User: How does this minibinder sit on its target, a transporter substrate-binding domain-containing protein from Alteromonadales?

Target: MDKNNRFYLALLFWFCSAFAIAGAQEPLRVVTEHLPPYQIVSDNRLVAGTSYLLMKEVLKRAGYPVQIEVLPWARAYQTALAVKNVVIFSMTRSREREALFHWIGELRTLNYTFYSVKGNIDVRMNSIEQALHYTVVAARNSVEADILQQQGFKHGKNLILTAGYLQAWQLLLQGHADITYANELIGDSIHTSLGKEFPSFVKQPYAGMQPVLYVAANKTTDAEIINRLSRALLAVKKDGTFDKILSRQLHIP

Starting design: MIEKIISYLRKLNFKEEEEEILKFLKKLEESGEEGEETLEILLSISKAALEAVENGEVDLKDAKETLKIIFEPAMENPGFLIKQMRYP

Co-folded model of the target and the binder:
Amino acid sequence: MDKNNRFYLALLFWFCSAFAIAGAQEPLRVVTEHLPPYQIVSDNRLVAGTSYLLMKEVLKRAGYPVQIEVLPWARAYQTALAVKNVVIFSMTRSREREALFHWIGELRTLNYTFYSVKGNIDVRMNSIEQALHYTVVAARNSVEADILQQQGFKHGKNLILTAGYLQAWQLLLQGHADITYANELIGDSIHTSLGKEFPSFVKQPYAGMQPVLYVAANKTTDAEIINRLSRALLAVKKDGTFDKILSRQLHIP
Amino acid sequence: MIEKIISYLRKLNFKEEEEEILKFLKKLEESGEEGEETLEILLSISKAALEAVENGEVDLKDAKETLKIIFEPAMENPGFLIKQMRYP
Repeated sequence: MDKNNRFYLALLFWFCSAFAIAGAQEPLRVVTEHLPPYQIVSDNRLVAGTSYLLMKEVLKRAGYPVQIEVLPWARAYQTALAVKNVVIFSMTRSREREALFHWIGELRTLNYTFYSVKGNIDVRMNSIEQALHYTVVAARNSVEADILQQQGFKHGKNLILTAGYLQAWQLLLQGHADITYANELIGDSIHTSLGKEFPSFVKQPYAGMQPVLYVAANKTTDAEIINRLSRALLAVKKDGTFDKILSRQLHIP
Repeated sequence: MIEKIISYLRKLNFKEEEEEILKFLKKLEESGEEGEETLEILLSISKAALEAVENGEVDLKDAKETLKIIFEPAMENPGFLIKQMRYP
């Protein structure tokens, strides 16, 4: 092999190495939390849940590995903010978060409604206008409190804020508020956590504004990732697979 | 807990911001259960940011900018931090 062939082979090797490095992108990471029934963890692995199944299908159609990391929410959220090419899902969209992320799309509307004490015939609401006549209780700094304030409930007037979720239900049971706002999975079963054998609360017919869970990625995420996931999610929704997964896999513990 | 947070932030190049952040952390220490909860969250995220830099997941400049995005709104309203870091 003459000197010219050696130079071309060295240049070709250098070019191939540079092209391979330039063509390699940071791998996609997908993060979320344990959030039954939407994401269910067993043996430190995400194994079930409607949002899990939706994201598996989206990743498959987008041509990415179906690999999802489960972390405590604070860690998942911080990772999605800090690390390039991290997608987070089952996240609510708020004013504070709006500018921090690309919002790829909606995964699901949560099933929330208002609850009153069983037998309290004075509470009946079919609209926001009727609801605003009642005193509502919610945990401070919660999704519930945020949604209630957006709908017109006011702290110090018709909104009581508590230190935790259980305290909100205790105040409701004691008659210090007329209603609370909650995920139906919690509200349908919370009486057991209060030491009650039978259901102590009933759902109102007016469900209020529903929280919506999204797929999102920070602003530094590669445009190809955003585009492929957005198209895949849209396709899953348009062909009926989205609704099929939601209807078959929703189990309330 | 404040000393640990400051230790992590020093390793993340927060020297110029340290005085303002320390004043805020001491104010949280005086704010009862919400202040204590906020301090625990700030400890956790500061530690995780440093670990991400040490593991090569993010460079120091980007980790610092991300922590500033979290700290600056928290200094104005700690309740926003609790909401962001505890609830989806």

Reply: The binder's C-terminal backbone hydrogen-bonds to target Trp73, Thr92 and Arg97. Along its fourth helix, Thr66 and Ile70 rest against target Leu81, and Ile69 against Leu100. Its third helix brings Ile45 to target Gln78. All structures and outcomes here are model predictions, untested by experiment.

User: What does A48L/V58I/M85E/Y87P do?

Reply: It scores below the starting design, which remains the parent. Binder Met85 originally lies against target Ala74 and Tyr77, while Tyr87 bonds through its backbone to target Trp73 and Arg97. The candidate cannot be placed reliably. Burying a charge or constraining that backbone with proline may hurt, but no substitution is isolated.

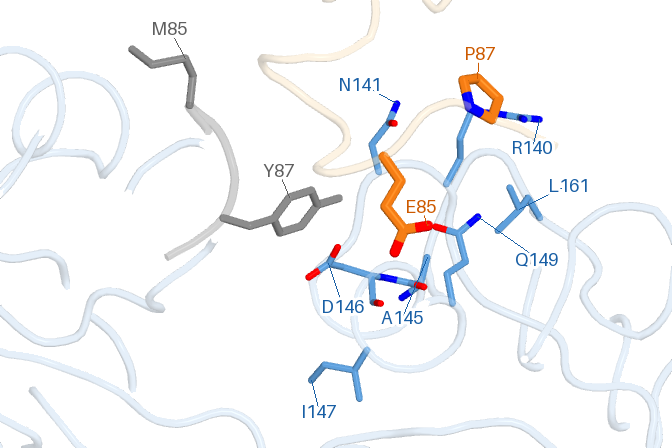
M85E/Y87P overlaid on the parent's pose near target Asn141 and Asp146, with old side chains gray, new ones orange and target residues blue. Each close-up shows one of several predicted models, with close polar atoms joined by dashes; only those that persist from model to model count as bonds in the text.

User: And T66N/P73A?

Reply: This pair is predicted to be beneficial and becomes the parent. Where Thr66 simply touched target Leu81 and Ala82, Asn66 hydrogen-bonds to the backbone of that leucine and meets target Thr220. Binder position 73 makes no lasting contact either way, so the new amide is the likelier explanation, though replacing a helical proline could also help.

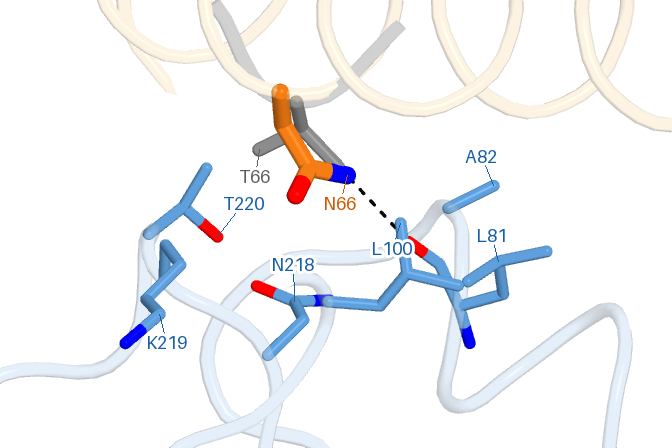
T66N near target Leu81 and Thr220, with the old binder overlaid on the new pose.

User: What about I69S/F80H?

Reply: By the model, it is less likely to bind. The parent's Ile69 and Phe80 both cover target Leu100. The candidate's placement is uncertain, but two polar replacements plausibly weaken that hydrophobic patch.

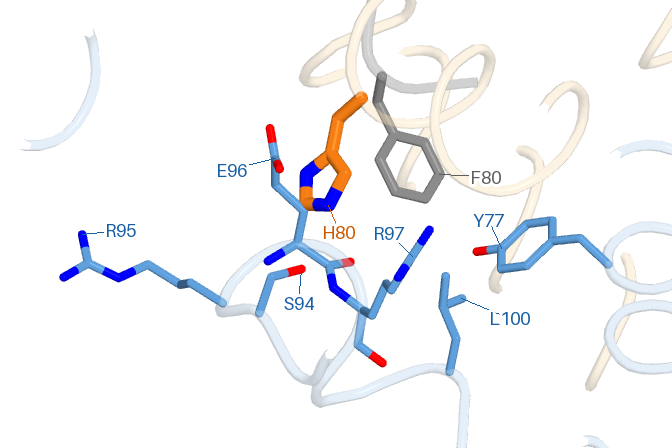
F80H overlaid on the parent's pose near target Glu96 and Leu100.

User: How does V58G/A63K fare?

Reply: It scores far below the parent, with no dependable pose. Glycine removes the loop side chain that leans on target Lys84, while lysine adds bulk and charge where Ala63 grazes target Thr220. Either could be responsible.

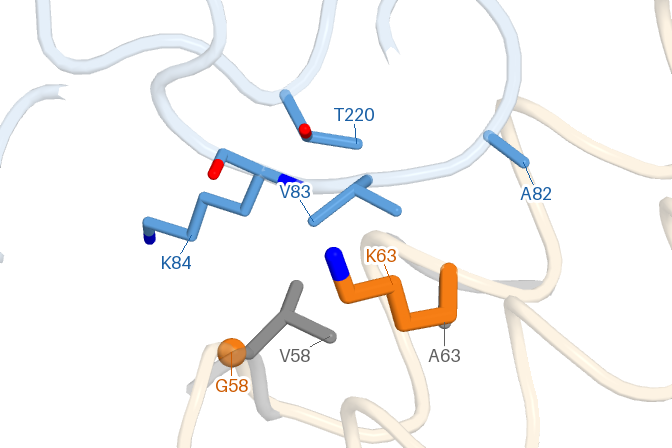
V58G/A63K overlaid on the parent's pose beside target Lys84 and Thr220.

User: And N77Q?

Reply: The substitution is predicted to be deleterious. Binder Asn77, in a loop, hydrogen-bonds to target Glu96. Glutamine keeps contact but loses the bond, perhaps because its extra length misplaces the amide.

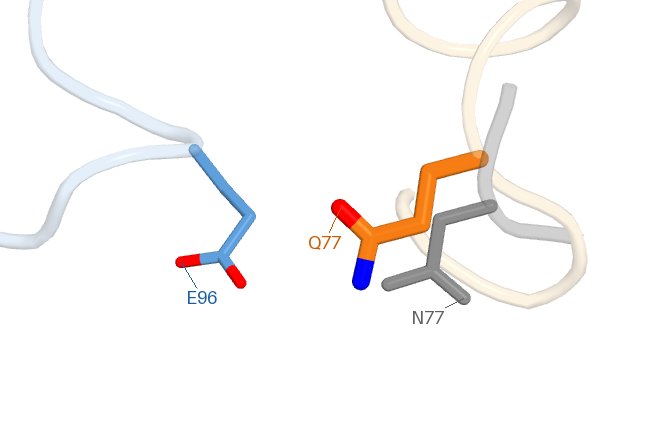
N77Q beside target Glu96.

User: What happens with I69V?

Reply: It is predicted to be neutral, so the parent keeps Ile69. Valine still reaches target Leu100 and also meets Ala99, suggesting that a smaller hydrophobic side chain suffices.

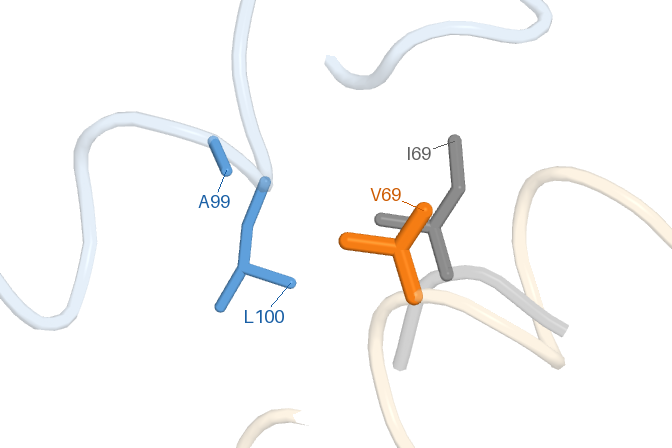
I69V with target Ala99 and Leu100.

User: And I70D?

Reply: The model finds this candidate far less likely to bind and gives it no reliable placement. Binder Ile70 sits against target Leu81, where aspartate would probably bury a charge without a partner.

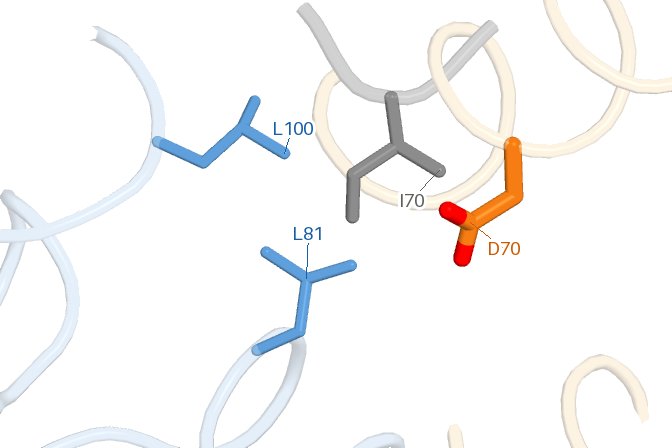
I70D near target Leu81 and Leu100.

User: What does F80Y/Y87H do?

Reply: It is predicted to be strongly deleterious. In the parent, Phe80 contacts target Glu96 and Leu100, and Tyr87 touches target Val143 and hydrogen-bonds to Asp146. An added hydroxyl at 80 might fit poorly, but the pose is uncertain and the two effects cannot be separated.

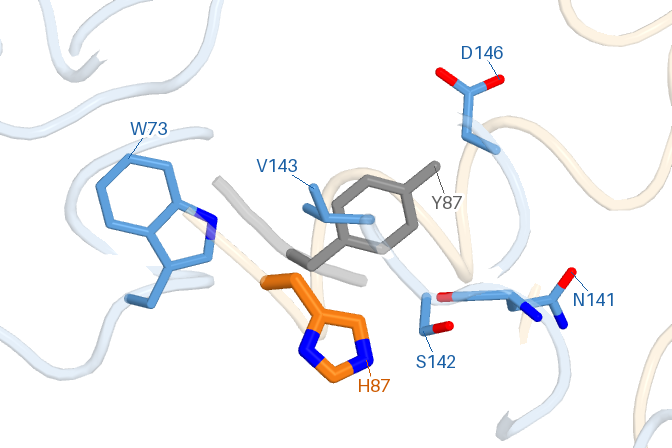
Y87H near target Trp73, Val143 and Asp146.

User: How about L81M in the binder's fifth helix?

Reply: It scores below the parent. Binder Leu81 only brushes the target's own Leu81, and methionine holds no consistent contact, while binder Ile70 gains one with target Leu100. These contacts do not explain the decline.

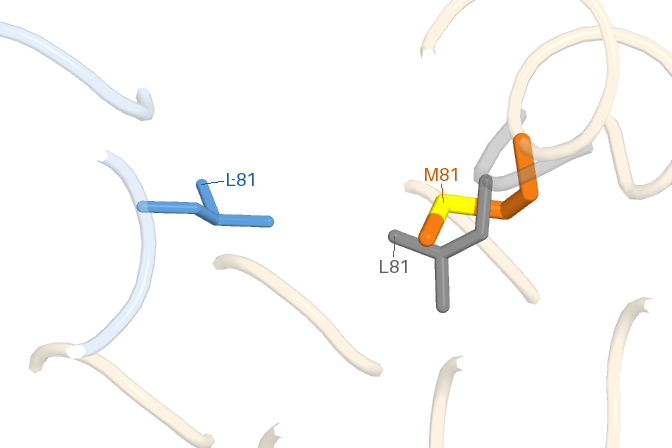
Binder substitution L81M near target Leu81.

User: And V58Q?

Reply: This candidate scores far above the parent and replaces it. Glutamine retains valine's contact with target Lys84 and adds hydrogen bonds to the backbone of Ala82 and Lys84. Binder Ala52 also gains contact with target Val83. Anchoring the loop appears to outweigh hydrogen bonds lost elsewhere, to target Gln78 and Asp146.

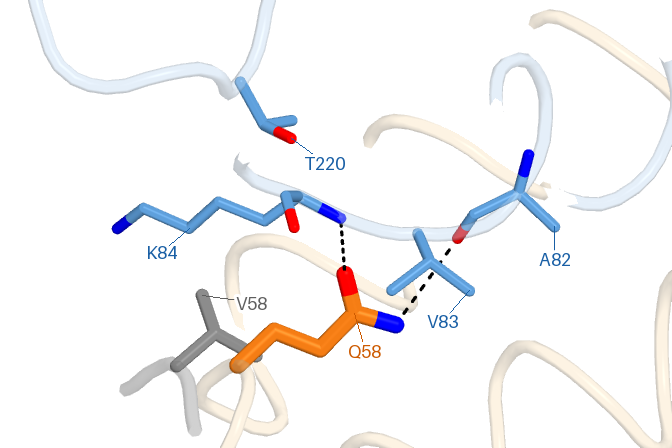
V58Q with target Ala82, Val83 and Lys84.

User: What about S44D/E57Y/Q58H/K83R?

Reply: Together they are predicted to be deleterious. Binder Tyr57 reaches target Pro27, Arg83 forms a salt bridge with target Glu96, and Asp44 stays peripheral. However, His58 trades glutamine's bonds to the target backbone for one to Thr220, which may cost more than the other substitutions return.

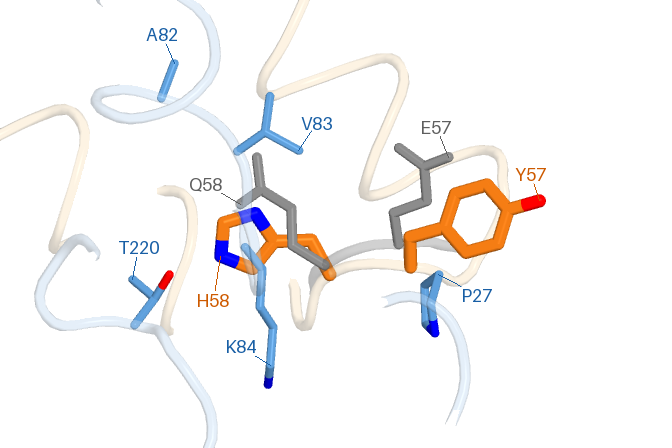
E57Y/Q58H with target Pro27, Lys84 and Thr220.

User: How does R86Q/Y87L compare?

Reply: It scores about level with the parent and is not carried forward. Binder position 86 remains marginal, while Leu87 touches target Asp146 and keeps the backbone bonds to Trp73 and Arg97. Those bonds apparently do not require tyrosine.

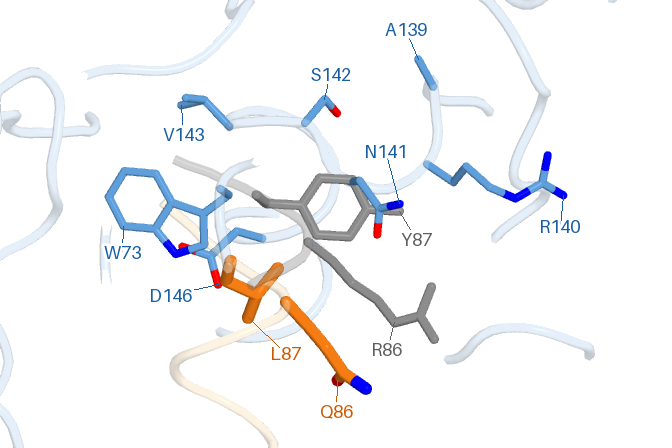
R86Q/Y87L near target Trp73, Asn141 and Asp146.

User: And A48I/Q84D/M85S/Y87H?

Reply: This candidate is more likely to bind, by the model, and becomes the parent. Ile48 nestles against target Gln78 and Ala82, where alanine hardly reached. Asp84 turns glutamine's side-chain hydrogen bond with target Arg97 into a salt bridge and also bonds to Tyr77. Ser85 exchanges methionine's packing for a hydrogen bond to target Gln78, and His87 preserves the backbone bonds. Binder Asn66 loses its bond to target Leu81. Fuller packing at 48 and charge pairing at 84 plausibly help, though neither is isolated.

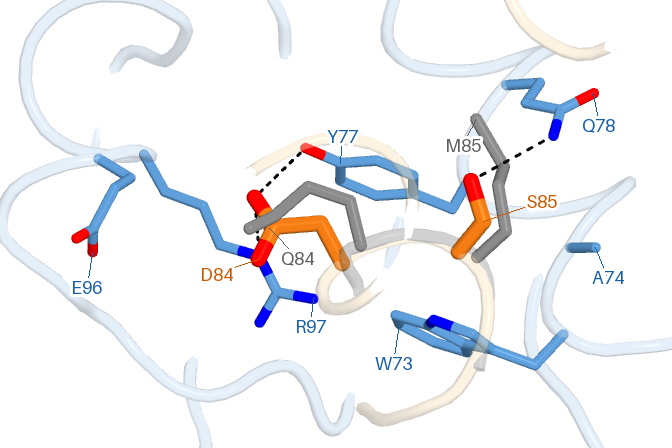
Q84D/M85S with target Tyr77, Gln78 and Arg97.

User: What does I45E/I69E do?

Reply: It scores far below the parent. There, binder Ile45 lies against target Gln78, and Ile69 now against target Lys219. The candidate has no trustworthy pose, but losing nonpolar packing on two helices probably outweighs any attraction to that lysine.

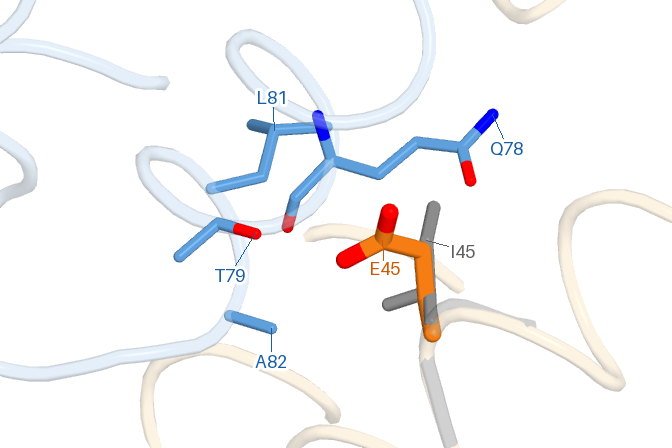
I45E overlaid on the parent's pose near target Gln78 and Leu81.

User: Which design comes out best, and what does this target want?

Reply: The best carries T66N/P73A, V58Q and A48I/Q84D/M85S/Y87H. It scores far above the start, with a confidently predicted interface.

Final design: MIEKIISYLRKLNFKEEEEEILKFLKKLEESGEEGEETLEILLSISKIALEAVENGEQDLKDAKENLKIIFEAAMENPGFLIKDSRHP

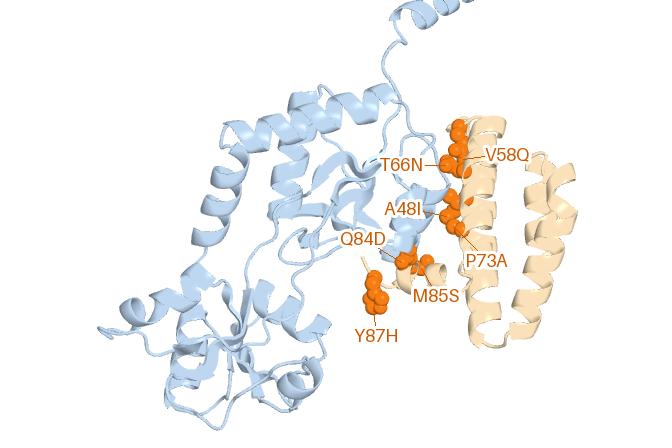
The final complex, with the target pale blue, the binder pale orange and side chains changed from the start as orange spheres.

The predictions favor glutamine at binder position 58, bonding to the backbone of target Ala82 and Lys84, as the clearest single gain. They also favor hydrophobic side chains at 45 and 48 against target Gln78, at 70 against Leu81, at 80 against Leu100, and at 69. With support only from combined substitutions, they favor binder Asn66 beside target Asn218 and Thr220, Asp84 paired with target Arg97, and Ser85 bonded to target Gln78.

The binder's tail holds target Trp73, Thr92 and Arg97 largely through its backbone, with tyrosine, leucine or histidine at 87. The predictions disfavor aspartate at 70, glutamine at 77 and methionine at 81. Less certainly, they argue against polar replacements at 45, 69 and 80, glycine or histidine at 58, and proline at 87.